The target was a DinB-like domain-containing protein from Sphingobacteriales. Its binding site spanned several helices and the neighbouring loops, with a polar cluster of histidines and an arginine lying beside aromatic and aliphatic side chains. The binder was a nanobody, numbered here sequentially along its chain. Every structure and binding effect described here was predicted by computation, not measured.

Target sequence: MKLNKYRLTEELEAELRNQIAQVKESFENVSETILQSPADSGGWSILQCLDHLNSYGFYYLPQISDALKRAKRSDSSVYKSGWLGDYFTKIMSPETGTKKFKAFRDHQPEKGLDSKRVISEFLRQEELLLGYLSDAKSLDMASVKIPLSISPFIGIRLGDTFRFLLAHNRRHLLQAKRNL

Starting nanobody: QVQLVESGGGSVQAGGSLRLSCAASGYTSPFIAFGWFRQAPGKEREGVAALIPIIEKAYYADSVKGRFTVSLDNAKNTVYLQMNSLKPEDTALYYCAASRELPFGILSQRYYEYWGQGTQVTVSA

Here is the predicted structure of the unmutated complex.
């Protein structure tokens, strides 16, 4: 898919800035009881949603940092996405339809989530992403690929990695906000 | 509403085989990943096998490699777990799980959003 590189990166940066503000305003000022409580119907708590997002950042943020060093410089406004990146971004985006799935009683949350550590790590990761998006504006985001965490022989383009991480953030932040 | 329904559990002697099925229904968009998990009495749930159909990639826990095979029948929206050379330590409640995201830890339950109710597998010595 053919995208405008500058519009894409600026939209993702704006979304990240809004997320940072919302986390600071809404989640840092919420009682420990609310942060730890499962959603109605037994879904994830706010902390479980954020910890889930943090686990992706632990892998992908270092990979992005390395890819930024390897990517070719480019002043082109054209970014060509990959088919696999488009697919993952679409499916990992917030579901527009069926949110009717019955919550799992058997889903096992992480034990002993530290609210301050989880929230501060998420904010740190969002600040890193912001800086990486700014750096990517001068680069050909299609000139490098990032290996998938689950298959090192399959890579997606740097630009698509930003796209699906932000789609994934959107999904679970909306999920977390429902607990407020 | 999404439903995952496991079947094919039962009792078998060591060395035997079983095939588990997981029928997926009530969804409007494809899943990125399917997983099989198991929980033995008094133990934590553990990942057994997983499949990402779009990249045709299967993953297995070391304890079941070479004995278990995961597959998908797209026409039936059914995931299978073929279990061969079964051992008493394979005795567990087996769960099917699915995700609409790319799991970071493919055999980690934290990356799966949808779960079945489980089917019992009992392997006698």
């Amino acid at each position: 898919m053919k995208l405008n590189k500058y519009r894409l990166t600026e939209e993702l940066e704006a979304e990240l800035r809004n997320q940072i503000a919302q986390v600071k305003e809404s989640f840092e000022n919420v009682s420990e009881t609310i942060l730890q409580s499962p959603a109605d119907s037994g879904g994830w708590s706010i902390l479980q949603c954020l910890d889930h997002l943090n686990s992706y950042g632990f892998y992908y943020l270092p990979q992005i940092s390395d890819a930024l060093k390897r990517a070719k410089r480019s002043d082109s406004s054209v970014y060509k996405s990959g088919w696999l990146g488009d697919y993952f971004t679409k499916i990992m985006s917030p579901e527009t339809g069926t949110k009717k799935f019955k919550a799992f009683r058997d889903h096992q949350p992480e034990k002993g989530l530290d609210s301050k550590r989880v929230i501060s790590e998420f904010l740190r990761q969002e600040e890193l992403l912001l800086g990486y998006l700014s750096d990517a504006k001068s680069l050909d985001m299609a000139s490098v690929k990032i290996p998938l965490s689950i298959s090192p022989f399959i890579g997606i383009r740097l630009g698509d990695t930003f796209r699906f991480l932000l789609a994934h953030n959107r999904r679970h932040l909306l999920q977390a906000k429902r607990n407020l | 509403q999404v439903q995952l329904v496991e079947s094919g559990g039962g009792s078998v002697q060591a060395g035997g085989s079983l095939r588990l099925s997981c029928a997926a229904s009530g969804y409007t968009s494809p899943f990125i990943a399917f997983g099989w998990f198991r929980q033995a009495p008094g133990k934590e749930r553990e990942g057994v096998a997983a499949l990402i159909p779009i990249i045709e990639k299967a993953y297995y826990a070391d304890s079941v490699k070479g004995r278990f095979t995961v597959s998908l029948d797209n026409a039936k929206n059914t995931v299978y777990l073929q279990m061969n050379s079964l051992k008493p330590e394979d005795t567990a409640l087996y769960y099917c799980a699915a995700s609409r995201e790319l799991p970071f830890g493919i055999l980690s339950q934290r990356y799966y959003e949808y779960w079945g109710q489980g089917t019992q597998v009992t392997v006698s010595a």

## Step 1: I32T, L102T, Y112N

With I32T, L102T and Y112N, the nanobody scored far below the starting design. I32 in CDR1 had rested on the target's F88 and I91, and L102 in CDR3 on its F88, M92, L148 and I150, while Y112 only grazed the target. The variant could not be placed reliably. Small, polar threonines probably suited this oily surface poorly.

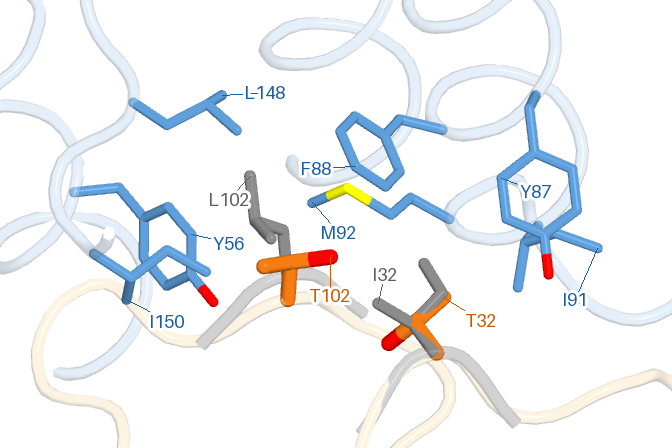
L102T and I32T overlaid on the earlier pose, with old side chains gray, new ones orange and target residues, including F88, I91 and M92, blue. Dashes in these pictures mark polar contacts in a single prediction; the text counts only contacts that most of the models share.

## Step 2: S29R, I52L

S29R and I52L together were expected to reduce affinity sharply. S29 in CDR1 had hydrogen-bonded to the target's E95, and I52 in CDR2 had leaned on its I150. Arginine near a glutamate sounds attractive, and leucine is a mild substitute for isoleucine, yet no dependable pose emerged to show what had gone amiss.

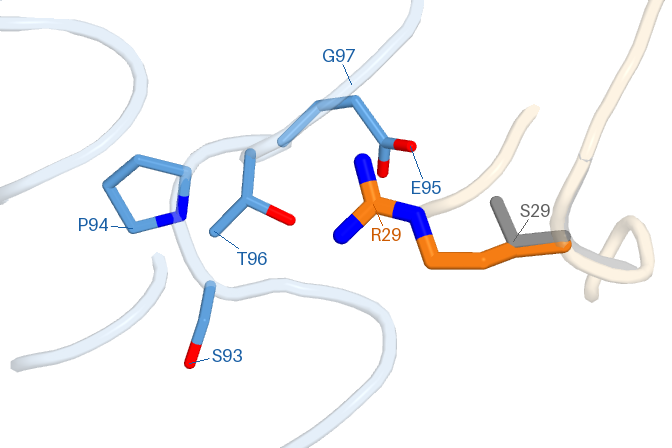
S29R overlaid on the earlier pose, near the target's P94, E95 and T96.

## Step 3: Q109D, R110W, Y111L

The CDR3 mutations Q109D, R110W and Y111L also scored far below the start. Q109 had been peripheral, but R110 had formed a salt bridge with the target's D51, and Y111 had lain against its H52, S55 and Y56, hydrogen-bonding to S55. The new pose was uncertain, though tryptophan cannot supply that charge, nor leucine that hydroxyl.

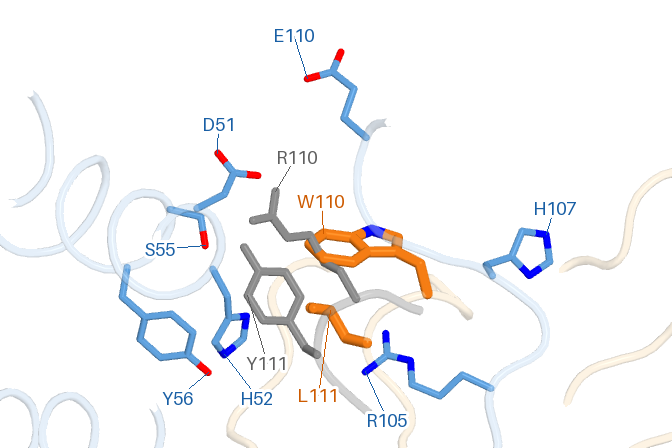
R110W and Y111L with the target's D51, H52, S55 and Y56.

## Step 4: E101D, I106L

E101D and I106L, both in CDR3, were expected to enhance affinity, and this design became the running best. E101 had hydrogen-bonded to the target's H52, H168 and H172. The shorter aspartate kept those bonds, traded packing on M92 for packing on H172, and added a salt bridge to the target's R171.

L106 met the target's I150 as isoleucine had, although the binder's Y59 stopped packing there. The new salt bridge was a plausible source of the gain, but the mutations were not tested separately.

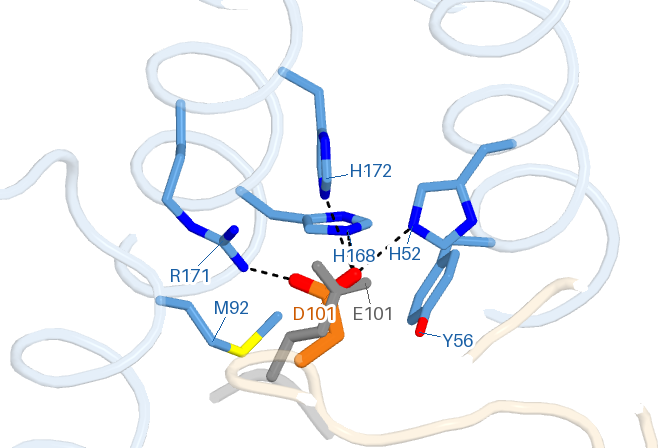
E101D among the target's H52, H168, R171 and H172.

## Step 5: P30Y, D101W

Combining P30Y with D101W gave a design that scored far below the running best. P30 in CDR1 had sat against the target's I91, and D101 within its histidine cluster. The model found no convincing arrangement. A bulky, neutral indole was presumably a poor substitute for a compact carboxylate, though the tyrosine may also have interfered.

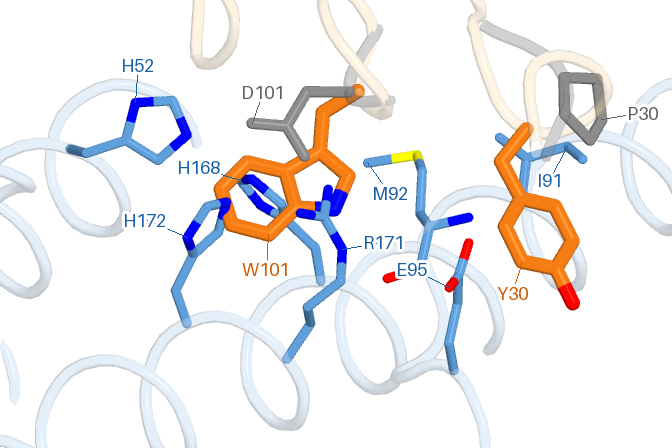
D101W and P30Y overlaid on the earlier pose, with the target's H52, I91, H168 and H172.

## Step 6: Y59V, L102W

Y59V with L102W was expected to reduce affinity. In CDR2, the binder's Y59 had hydrogen-bonded to the backbone of the target's I150, whereas valine made no lasting contact. W102 kept leucine's contacts, added packing on the target's Y56, Y60 and I150, and hydrogen-bonded to Y60 and S149. Meanwhile the binder's Y111 came away from the target's Y56. The extra contacts apparently did not repay what was lost.

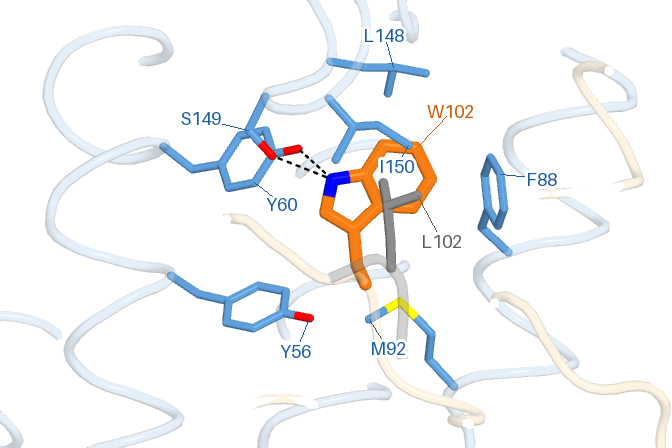
L102W beside the target's Y56, Y60, F88 and S149.

## Step 7: Y27F, P30A, R100Y

A large drop in predicted affinity followed Y27F, P30A and R100Y. Position 27 in CDR1 had little contact before or after, and A30 only brushed the target's I91, which proline had packed against. In CDR3, Y100 gave up arginine's salt bridge to the target's E95 and hydrogen bonds to the I91 and S93 backbone, instead packing on F101 and bonding through its own backbone to R171.

The binder's I32 and I54 also lost touch with the target's M92 and L84, respectively, suggesting looser hydrophobic packing overall.

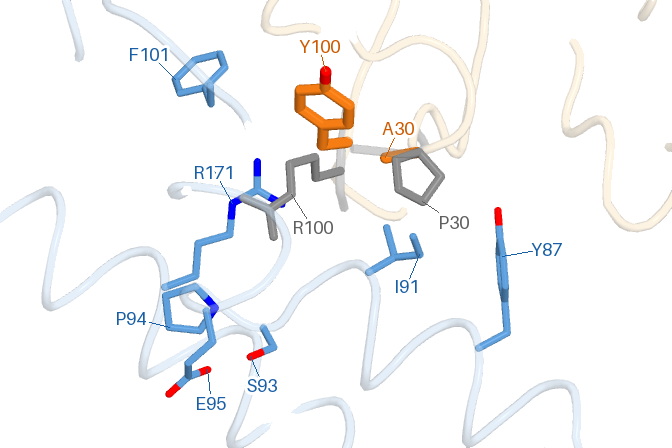
R100Y and P30A near the target's I91, E95, F101 and R171.

## Step 8: L102F, F104V, E113P

L102F, F104V and E113P, all in CDR3, scored far below the running best. L102 had nestled against the target's F88, M92 and L148, F104 against its Y59 and S149, and E113 had formed a salt bridge with its R171. The variant's placement was unreliable. Proline removed a charge and may have distorted the loop, but either hydrophobic swap could have contributed.

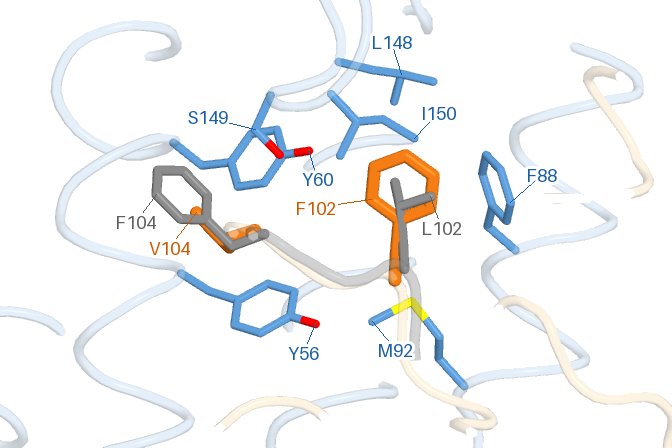
L102F and F104V with the target's Y56, F88, L148 and S149.

## Step 9: R100Q, F104L

The pair R100Q and F104L scored above the running best and took its place. Glutamine made only glancing contacts, sacrificing the salt bridge to the target's E95 but also removing a positive charge near its R171. Where phenylalanine had met the target's Y59 and S149, L104 settled against S55, Y56, Y59 and Y60 and made a backbone hydrogen bond to S149.

Less repulsion, a snugger fit, or both could explain the gain. The E95 salt bridge, also lost in step 7, was evidently dispensable here.

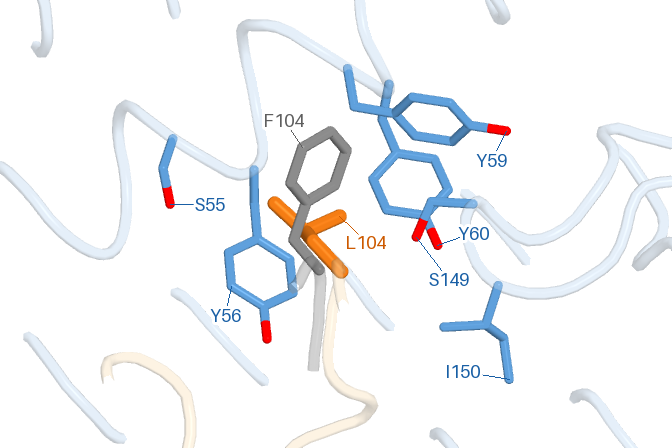
F104L against the target's S55, Y56, Y59, Y60 and S149.

## Step 10: I55L, Y111S

I55L and Y111S left predicted affinity about unchanged, and neither was carried forward from this step. In CDR2, L55 touched the target's L84 and I154 just as isoleucine had. S111 lost tyrosine's packing on the target's Y56, and L104 left the target's Y59. New contacts may have compensated, with the binder's Q100, L102 and P103 engaging the target's R171, F164 and S149, respectively.

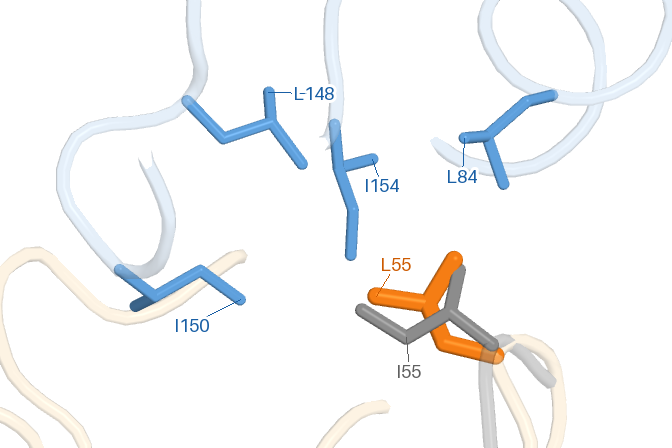
I55L beside the target's L84 and I154.

## Step 11: I54V, I55L, G105S

I54V, I55L and G105S were expected to enhance affinity, and all were carried into a new running best. In CDR2, the smaller V54 retained the target's W83, Y87 and F88 and also reached L84, while L55 kept the same partners as isoleucine. Position 105 in CDR3 remained marginal, and the binder's Q100 gained a backbone hydrogen bond to the target's R171. Valine may have fitted the aromatic patch more closely, but these modest shifts did not single out a cause.

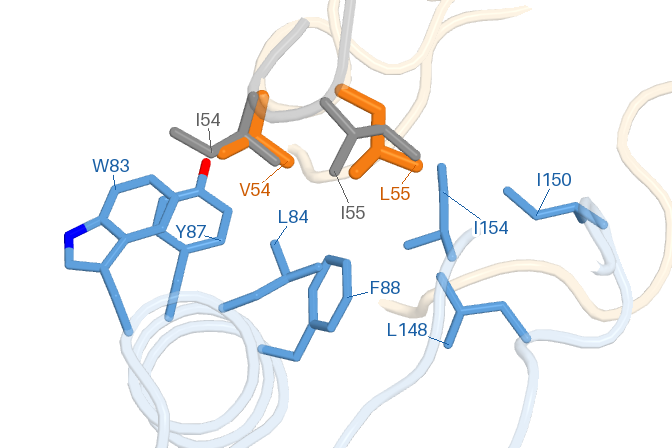
I54V and I55L with the target's W83, L84, Y87, F88 and I154.

## Step 12: D101S, Y111E

The variant carrying D101S and Y111E scored far below the running best. D101 had bonded to the target's histidines and R171, and Y111 had packed on its H52 and Y56. No trustworthy pose remained. Since losing the ring at 111 had been tolerated in step 10, suspicion fell on the missing aspartate or the newly added glutamate.

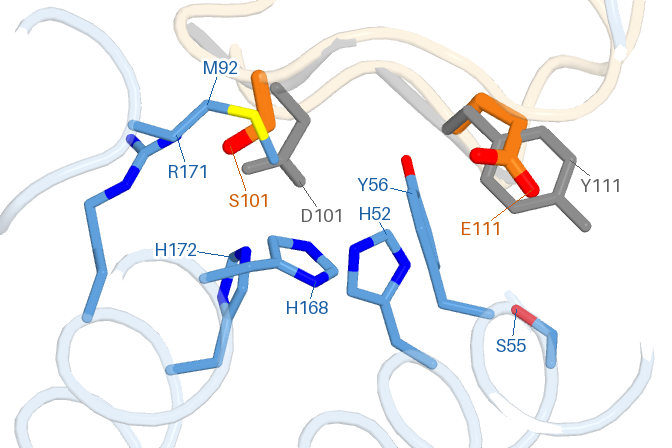
D101S and Y111E overlaid on the earlier pose, with the target's H52, Y56, H168 and R171.

## Step 13: V54F, D101N

Affinity was expected to fall steeply with V54F and D101N. The binding geometry was unresolved, so the explanation is tentative. Asparagine resembles aspartate in shape but lacks the charge that paired with the target's R171. Phenylalanine might also have crowded the target's W83, Y87 and F88, where valine had fitted.

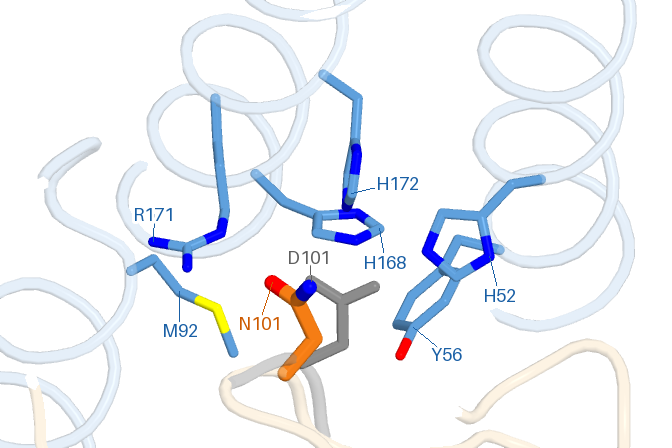
D101N with the target's H52, H168, R171 and H172.

## Step 14: D101S, L106Y, Y112W

Together, D101S, L106Y and Y112W scored far below the running best. L106 had rested on the target's I150, and Y112 had only skimmed its W44. Again the nanobody could not be positioned with confidence. The loss of aspartate's bonds to the histidines and R171 echoed step 12, although the larger aromatics may have added to the damage.

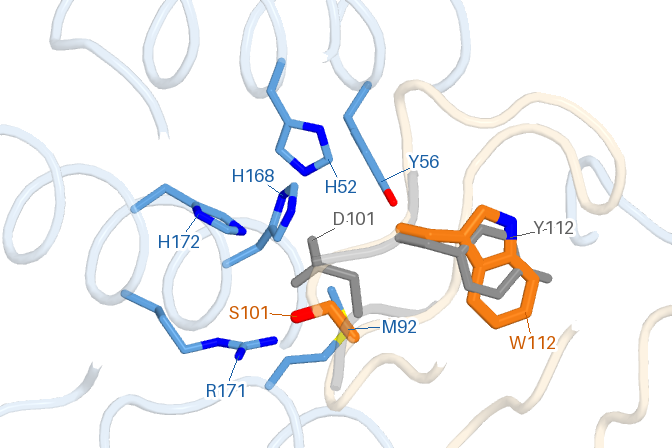
D101S and Y112W overlaid on the earlier pose, with the target's H52, H168, R171 and H172.

## Step 15: T28R, D101T

T28R and D101T were expected to reduce affinity greatly. In CDR1, arginine lost threonine's hydrogen bond to the target's E95 and merely grazed K99. T101 packed on the target's M92, H168 and H172, but without aspartate's hydrogen bonds or salt bridge. The binder's Q100 and E113 also let go of the target's R171, suggesting that filling this space could not replace the polar network.

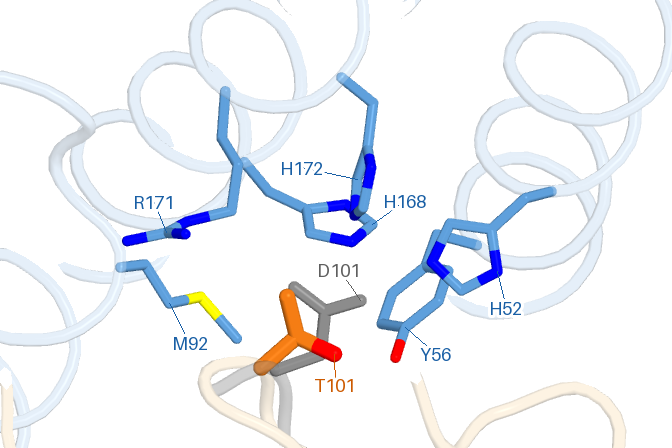
D101T among the target's M92, H168, R171 and H172.

## The overall best design

The design from step 11 was the overall best and scored far above the start, with a confidently modelled interface. It carried I54V, I55L, R100Q, E101D, F104L, G105S and I106L.

Final nanobody: QVQLVESGGGSVQAGGSLRLSCAASGYTSPFIAFGWFRQAPGKEREGVAALIPVLEKAYYADSVKGRFTVSLDNAKNTVYLQMNSLKPEDTALYYCAASQDLPLSLLSQRYYEYWGQGTQVTVSA

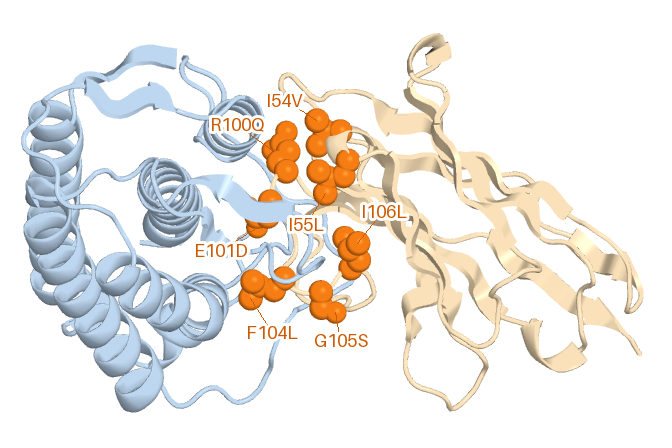
The whole final complex, with the target pale blue, the binder pale orange and the side chains that differ from the start as orange spheres.

## What the predictions favored

The predictions favored a short acidic side chain at binder position 101, facing the target's H52, H168, H172 and R171. Every variant that replaced this aspartate scored far lower, though each carried other mutations too.

Around it, they favored aliphatic side chains on the binder: I32 and L102 against the target's F88, V54 and L55 on the patch around L84, L104 among the tyrosines, and L106 on I150. At the edges, the best design kept T28 and S29 hydrogen-bonded to the target's E95, R110 paired with its D51, and E113 with its R171. Position 100 did well as neutral glutamine, and the ring at 111 appeared negotiable.

The changes to avoid, as far as combined mutations could show, were removing the charge at 101, making 32 or 102 polar, putting bulky aromatics at 54, 102 or 106, and introducing arginine at 28 or 29.